Designing a minibinder for a GP-PDE domain-containing protein

The target is a GP-PDE domain-containing protein from the Terrabacteria group.

Target sequence: MPQVIGHRGAAGTHPENTMVSFRRAFELGVDGIEFDVHRTADGHLVVIHDPAVDRTTDGSGLVMAMTLEQIRALDAGSWKDPRFAGERVPTLQELVRATPPGVRLYLELKAGSVHYPGIEQELVDLLKAEGVLDRTQVSSFDHRALVKLKEICPELPLGMLTSSNLVDPVGMAKAIGCEAIHPAWPWVTPEYVEAAHAAGLKVNCWTVNDPLAIALMQNAGVDGIMTDYPERLRNG

Starting binder sequence: MEILDITITYLNEKLYLVDVEAYDDDSGKTYNLEFAALISEDGKLYVTAVELNPGYAPEKFVDEVRKAVFEIMKKYLEENK

The predicted pose of the binder on its target:
């Protein structure tokens, strides 16, 4: 049975990337949580998917152009449902400290140093300082950031995110030094998983919400399923 | 809402990818959205977004487009039997 990974917590029913969403995922007994990280203008790592705050808060503007104080003043819950009014954009530190010991951290680094100078080192430093390096896997669509992370901290487990039907996903993941491939689920077949496993790589697919898609990925033999609806994997 | 472009990609007898460029009257923005069309063992069609909010689109708009994609795929499958 694949690991159940709560995508941005329990984003299907709760406001994505908020503490209430993550707590819901913990209540549902997820094996891990997946979440997204950006950096504020004053250097704080915060948990939010989009580079702008507009879609998931009552504010507007780029995360990189706002201070932590400005970010923390925003309501990050009401956009989903008024009952979540008062939810805030979490800091990475806040989320890490609130995550139960048995729950793995699947951290997506949205952009590397080209967009956030020095973020790879800052991330590694935070994970070490919080004592969670051994239960964290870092993934990114910015594969060059993954190369830099591998250089900085070779023991940090990495996942190669991809939305494309790559010619050689196994070769690319191995070249970077990743332990896993994180493909968009429609490209994943039993043959895809077999090839990854033969090379010692895990397959964690996203974002698998429909029960038919969940069944397809389970039958393909994936190692983990990133889903907005963790409750849908707990009945089977 | 207006679908500006749609591309249907066959993956197998149970699965299609549907890439959509759609205009949202409410925001005045154009979004690039991706859906999967799934066919169950008894032949029923289901359409799901690959993410709840692809392209940073509002969830409500994505669901509106999903419903339109369902009708398009229903017709497409009937015409290609």
């Amino acid at each position: 049975m694949p690991q159940v990974i709560g995508h941005r917590g329990a984003a299907g029913t709760h406001p994505e990337n908020t503490m209430v969403s993550f707590r819901r995922a913990f209540e549902l007994g997820v094996d891990g949580i997946e979440f997204d990280v950006h950096r504020t203008a004053d250097g704080h790592l915060v948990v939010i998917h989009d580079p702008a705050v507009d879609r998931t808060t009552d504010g507007s503007g780029l995360v990189m152009a706002m201070t932590l104080e400005q970010i923390r003043a925003l309501d990050a819950g009401s956009w989903k449902d008024p009952r979540f009014a008062g939810e805030r954009v979490p800091t990475l530190q806040e989320l890490v400290r609130a995550t139960p010991p048995g729950v793995r951290l699947y951290l997506e680094l949205k952009a590397g140093s080209v967009h956030y100078p020095g973020i790879e080192q800052e991330l590694v430093d935070l994970l070490k300082a919080e004592g969670v390096l051994d239960r964290t896997q870092v993934s990114s669509f910015d594969h060059r950031a993954l190369v830099k992370l591998k250089e900085i901290c070779p023991e940090l487990p990495l996942g190669m995110l991809t939305s494309s039907n790559l010619v050689d996903p196994v070769g690319m993941a191995k070249a970077i030094g990743c332990e896993a491939i994180h493909p968009a689920w429609p490209w994943v077949t039993p043959e895809y998983v077999e090839a990854a496993h033969a090379a010692g790589l895990k397959v964690n697919c996203w974002t698998v919400n429909d029960p038919l898609a969940i069944a397809l990925m389970q039958n393909a033999g994936v190692d983990g399923i990133m889903t907005d609806y963790p409750e849908r994997l707990r009945n089977g | 809402m207006e679908i500006l472009d749609i591309t249907i990609t066959y993956l197998n007898e149970k699965l299609y990818l549907v890439d959509v460029e759609a205009y949202d009257d409410d925001s005045g923005k154009t979004y690039n959205l991706e859906f999967a069309a799934l066919i169950s063992e008894d032949g029923k069609l289901y359409v799901t977004a690959v993410e709840l909010n692809p392209g940073y689109a509002p969830e409500k708009f994505v669901d509106e487009v999903r419903k339109a994609v369902f009708e398009i795929m229903k017709k497409y499958l009937e015409e290609n039997k």

All structures and outcomes here are computed, and none has been measured by experiment.

Is predicted binding to the target diminished with glycine in place of the binder's Ala57?

Result: Yes, diminished. This loop alanine only grazes the target's Arg55, and glycine makes no lasting contact. Next door, the binder's Tyr56 loses its contact with the target's Asp50. Glycine allows more backbone freedom, so it may loosen the loop that positions the tyrosine. The starting design remains the current lead.

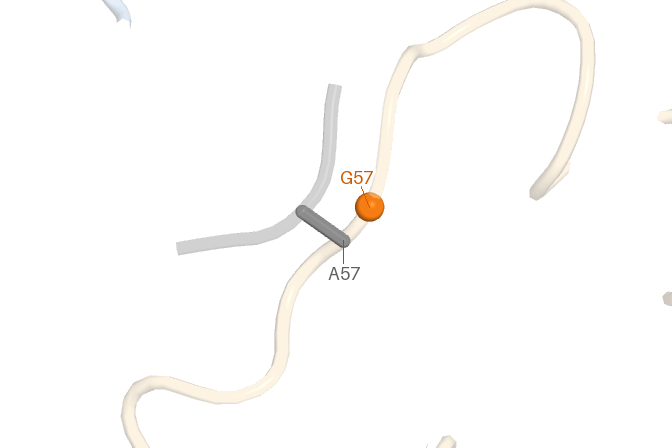
Glycine in place of Ala57, with the old side chain gray and the new one orange; target residues are blue in the close-ups, but none is near enough to draw here. The close-ups each come from a single predicted structure, whose polar contacts are dashed; the text goes by what most predictions agree on, which may be fewer bonds.

Weaker or stronger in the model: the binder with serine in place of Ala49?

Result: Stronger. Neither residue at this position in the fourth strand makes steady contact with the target. Elsewhere, the binder's Leu52 gains a backbone hydrogen bond to the target's Ser163, while its Tyr56 loses contact with the target's His49. The benefit seems indirect, perhaps a small change in how the strand lies. This variant becomes the current lead.

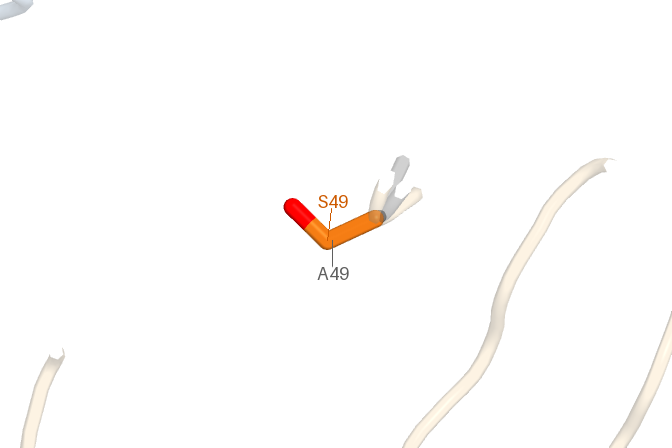
Serine in place of Ala49, with no target residue near enough to draw.

Will isoleucine in place of Leu38 let the binder engage the target more strongly?

Result: No, far less strongly, the model predicts. From the third strand, leucine lies against the target's Trp185, Asp210, Leu212 and Ala213, and isoleucine loses Asp210. The binder's Leu15 and Tyr56 gain contacts with the target's Pro186 and Arg55, respectively. However, its Ser40 leaves the target's Leu212, Glu51 loses a salt bridge to Arg8, and Leu52 loses the hydrogen bond to Ser163. Isoleucine branches closer to the backbone, which may shift how the whole sheet sits.

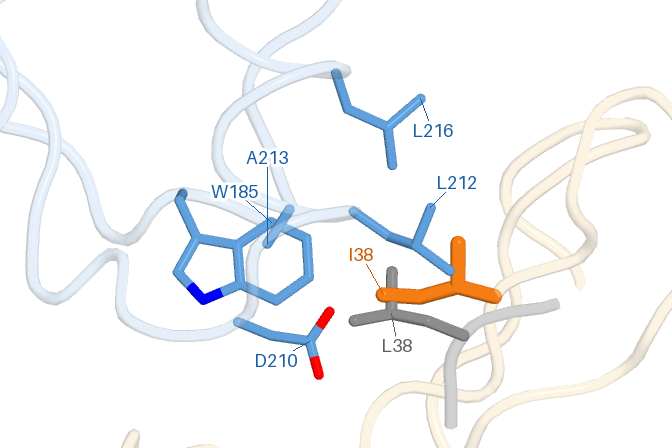
Isoleucine in place of Leu38, with the target's Trp185, Asp210, Leu212, Ala213 and Leu216.

Is modelled binding diminished in the variant with tyrosine in place of Thr48?

Result: Yes, greatly diminished. The small threonine, in the fourth strand, rests against the target's Asp210. With tyrosine the binder cannot be placed reliably, so its new contacts are unknown. A large ring probably does not fit where the strand runs close to the target.

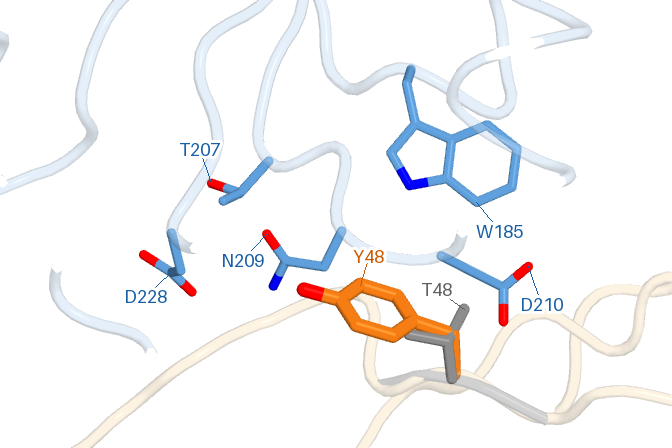
Tyrosine in place of Thr48, overlaid on the earlier pose, with the target's Trp185, Thr207, Asn209, Asp210 and Asp228.

Weaker or stronger, by prediction: the binder with serine in place of Val47?

Result: Stronger. Valine, also in the fourth strand, has no stable contact with the target, whereas serine forms a hydrogen bond to the target's Asp210. A small hydroxyl side chain is a natural partner for a carboxylate, which may explain the gain.

The surroundings adjust too. The binder's Glu51 now lies against the target's Trp185 and hydrogen-bonds to it, and its Leu15 reaches the target's Pro186. The binder's Ser40, Thr48 and Val50 give up contacts with the target's Leu212, Asp210 and Trp185, respectively. The current lead now carries both Ser47 and Ser49.

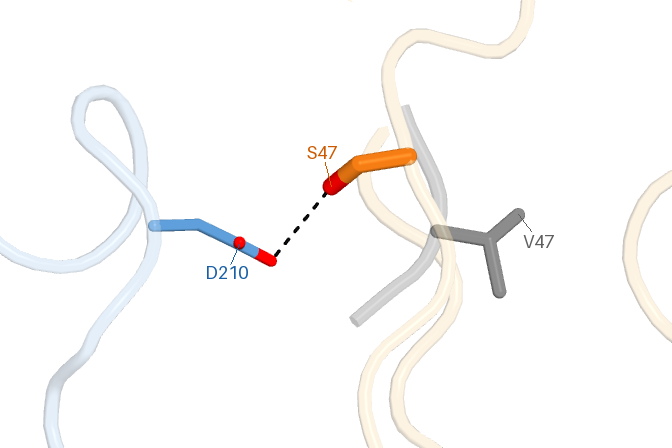
Serine in place of Val47, with the target's Asp210.

Will phenylalanine in place of Leu17 let the binder engage the target more strongly?

Result: No, it is expected to engage much less strongly. Leucine, in the second strand, nestles against the target's Pro186 and Trp187. Phenylalanine is also nonpolar, yet the model finds no dependable arrangement for the complex. The larger, rigid ring may be the wrong shape for this patch.

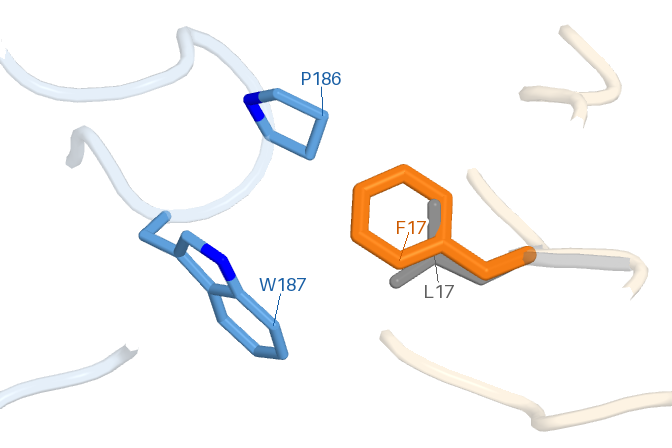
Phenylalanine in place of Leu17, overlaid on the earlier pose, with the target's Pro186 and Trp187.

Is computed binding diminished with glutamate in place of the binder's Leu45?

Result: Yes, sharply diminished. Neither side chain at this loop position holds a contact with the target, but the binder's neighboring Tyr46 loses its hold on the target's Leu212. A charge replacing a nonpolar residue may disturb the binder's local structure, though the contacts explain little of so large a drop.

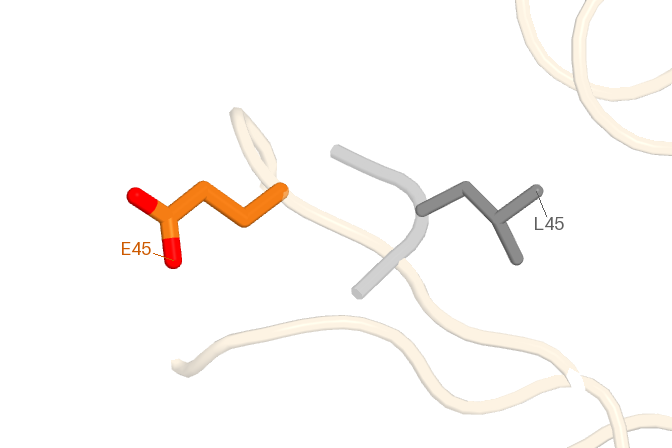
Glutamate in place of Leu45, with the old binder overlaid on the new pose and no target residue near enough to draw.

Weaker or stronger in the model: the binder with glycine in place of Tyr56?

Result: Much weaker. The tyrosine reaches from a loop to cover the target's His49, Asp50 and Pro51, while glycine merely brushes Arg55. The binder's Glu59 also loses contact with the target's Trp79. The broad ring appears to anchor this end of the interface, and glycine has no side chain to take its place.

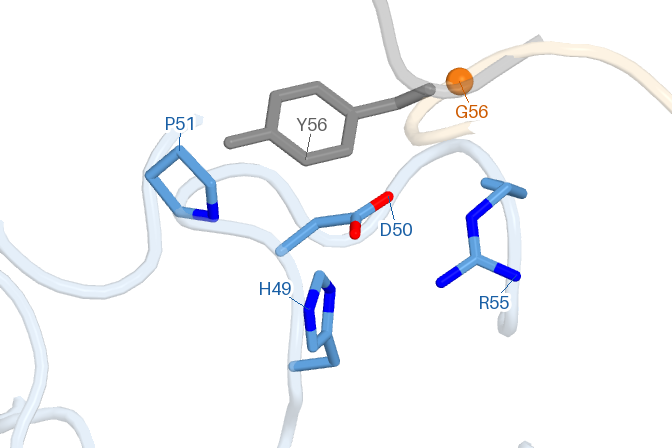
Glycine in place of Tyr56, with the target's His49, Asp50, Pro51 and Arg55.

Will isoleucine in place of Leu38 let the binder engage the target more strongly now that Ser47 is present?

Result: No, far less strongly, by prediction. In the current lead, leucine contacts the target's Trp185 and Asp210. With isoleucine, the binder's position becomes uncertain. The same replacement has now fared badly in two backgrounds, suggesting that leucine's shape matters as well as its nonpolar character.

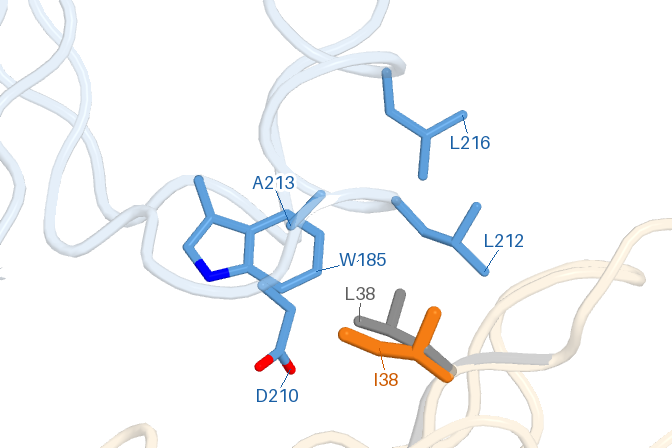
Isoleucine in place of Leu38, overlaid on the earlier pose, with the target's Trp185, Asp210, Leu212, Ala213 and Leu216.

Is predicted binding diminished in the variant with valine in place of Tyr56?

Result: Yes, severely diminished. Tyrosine lies across the target's His49, Asp50 and Pro51, and the valine variant yields no trustworthy placement. Taken with the glycine result, this suggests that the site needs the reach and flat face of a ring, which a short nonpolar side chain cannot supply.

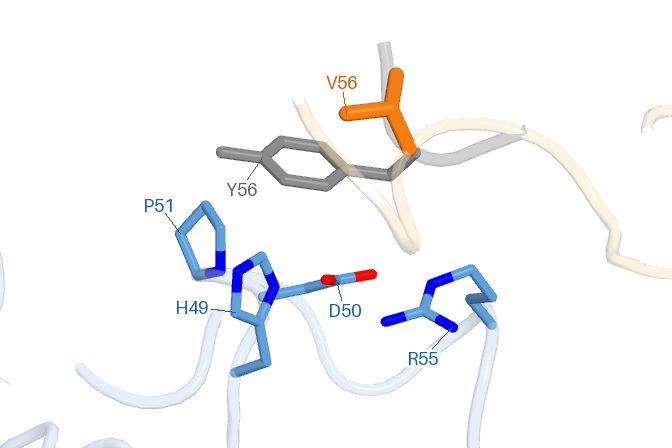
Valine in place of Tyr56, overlaid on the earlier pose, with the target's His49, Asp50, Pro51 and Arg55.

Weaker or stronger, as computed: the binder with arginine in place of Glu59?

Result: Far weaker. This glutamate, in the binder's helix, rests against the target's Trp79 and forms a salt bridge with Lys80. With arginine, the model cannot settle on how the proteins meet. Reversing the charge removes the partner for that lysine and probably adds repulsion.

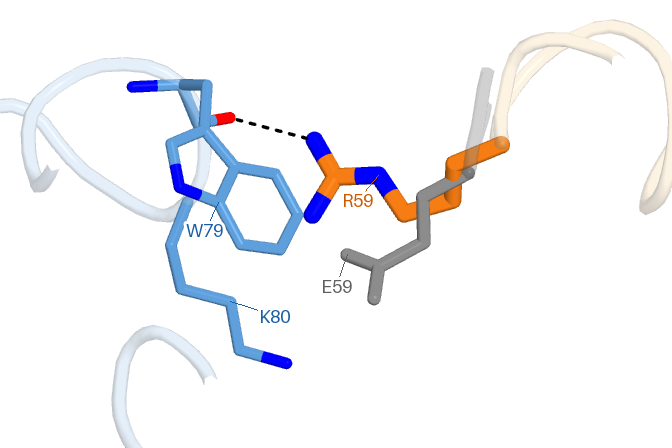
Arginine in place of Glu59, with the target's Trp79 and Lys80.

Will methionine in place of Ile39 let the binder engage the target more strongly?

Result: No, the model has it engaging much less strongly. Isoleucine, in the third strand, only skims the target's Leu212, yet the methionine variant cannot be positioned with any certainty. So light a contact does not explain the loss. Isoleucine suits strands well and may be supporting the binder's own fold.

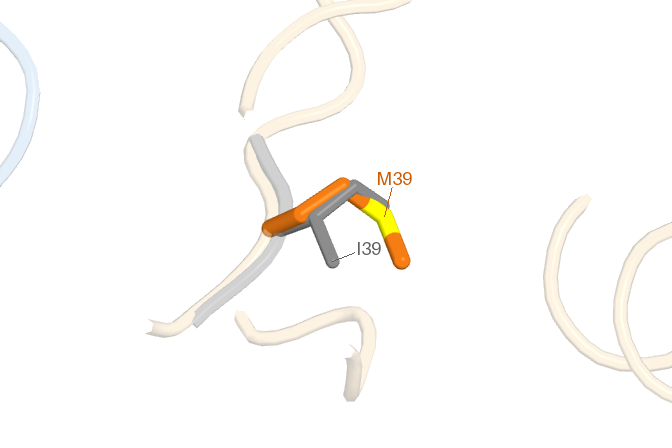
Methionine in place of Ile39, overlaid on the earlier pose, with no target residue near enough to draw.

Is modelled binding diminished with arginine in place of the binder's Glu51?

Result: Yes, greatly diminished. From the fourth strand, glutamate hydrogen-bonds to the target's Trp185 and fits against both that ring and Pro186. No reliable complex emerges with arginine. Glutamate can accept a hydrogen bond from a tryptophan ring, whereas arginine's side chain is a donor and is longer, so both chemistry and size may count against it.

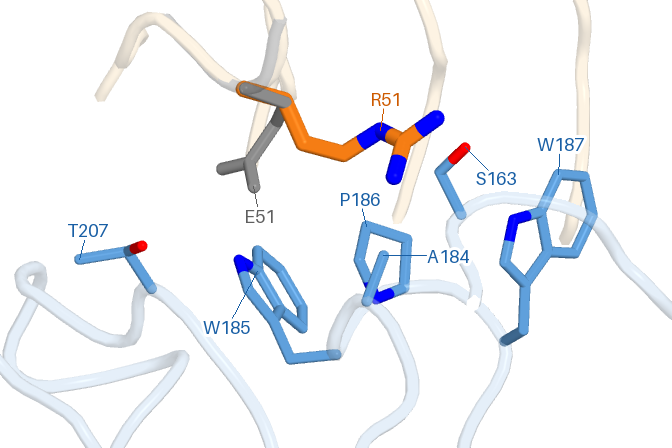
Arginine in place of Glu51, overlaid on the earlier pose, with the target's Ser163, Ala184, Trp185, Pro186, Trp187 and Thr207.

Weaker or stronger, by prediction: the binder with tryptophan in place of Ser40?

Result: Much weaker. This loop serine has just a glancing contact with the target's Leu212. Tryptophan could in principle cover more of that leucine, but the binder's placement becomes doubtful. Its bulk may crowd the edge of the interface or distort the loop.

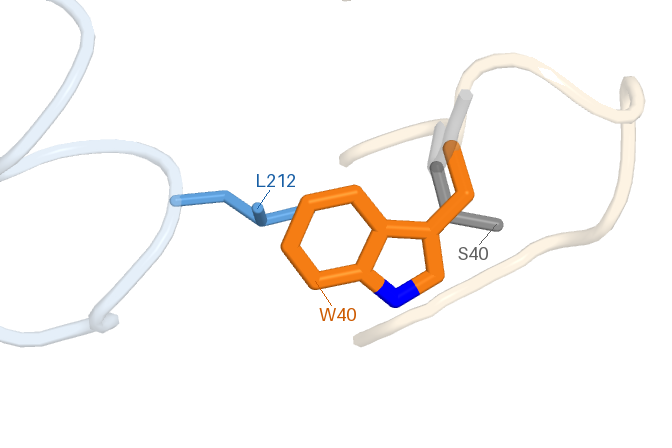
Tryptophan in place of Ser40, overlaid on the earlier pose, with the target's Leu212.

Will leucine in place of Glu59 let the binder engage the target more strongly?

Result: No, far less strongly in the model, which gives no convincing arrangement for the pair. Leucine might suit the target's Trp79, but it cannot keep the salt bridge to Lys80. Since a neutral and a positive replacement both fare badly, the negative charge itself is probably what matters.

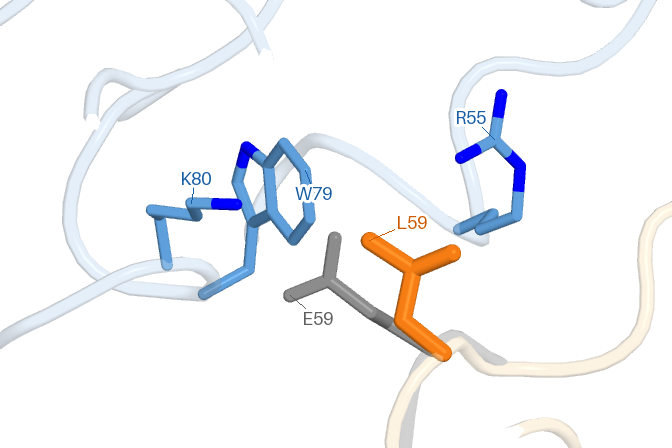
Leucine in place of Glu59, overlaid on the earlier pose, with the target's Arg55, Trp79 and Lys80.

The best design overall has serine in place of Val47 and serine in place of Ala49. It is predicted to bind far better than the starting design, and its interface is modelled with confidence.

Final binder sequence: MEILDITITYLNEKLYLVDVEAYDDDSGKTYNLEFAALISEDGKLYSTSVELNPGYAPEKFVDEVRKAVFEIMKKYLEENK

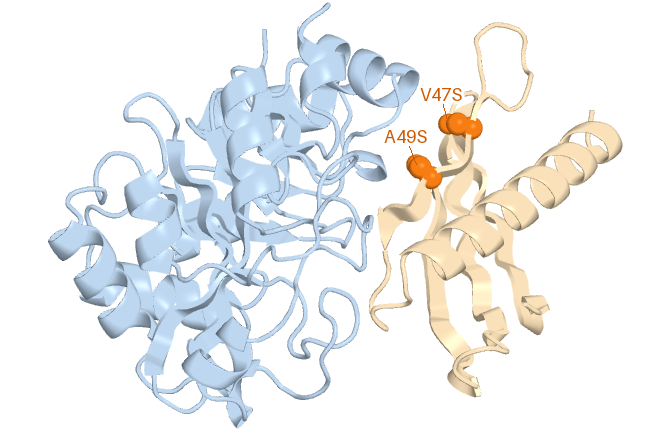
The whole final complex, with the target pale blue, the binder pale orange and the side chains that differ from the start as orange spheres.

What does this target want from a binder?

The predictions favor a nonpolar sheet face against the target's Trp185, Pro186 and Trp187, supplied by the binder's Leu11, Leu15, Leu17, Ala36 and Leu38. Leucine is preferred to phenylalanine at position 17 and to isoleucine at 38. The binder's Tyr46 and Leu52 add contacts with the target's Leu212 and Trp206, respectively.

They also favor matched polar partners: a small hydroxyl at binder position 47 for the target's Asp210, glutamate at 51 for Trp185, and glutamate at 59 for Lys80. Position 56 does best with tyrosine's ring over the target's His49, Asp50 and Pro51, and serine at 49 seems to help indirectly.

The predictions argue against bulky rings at binder positions 40 and 48, small residues at 56, glycine at 57, a positive charge at 51 and loss of the negative charge at 59. They also favor keeping the binder's Ile39 and Leu45, which matter despite having little or no contact with the target.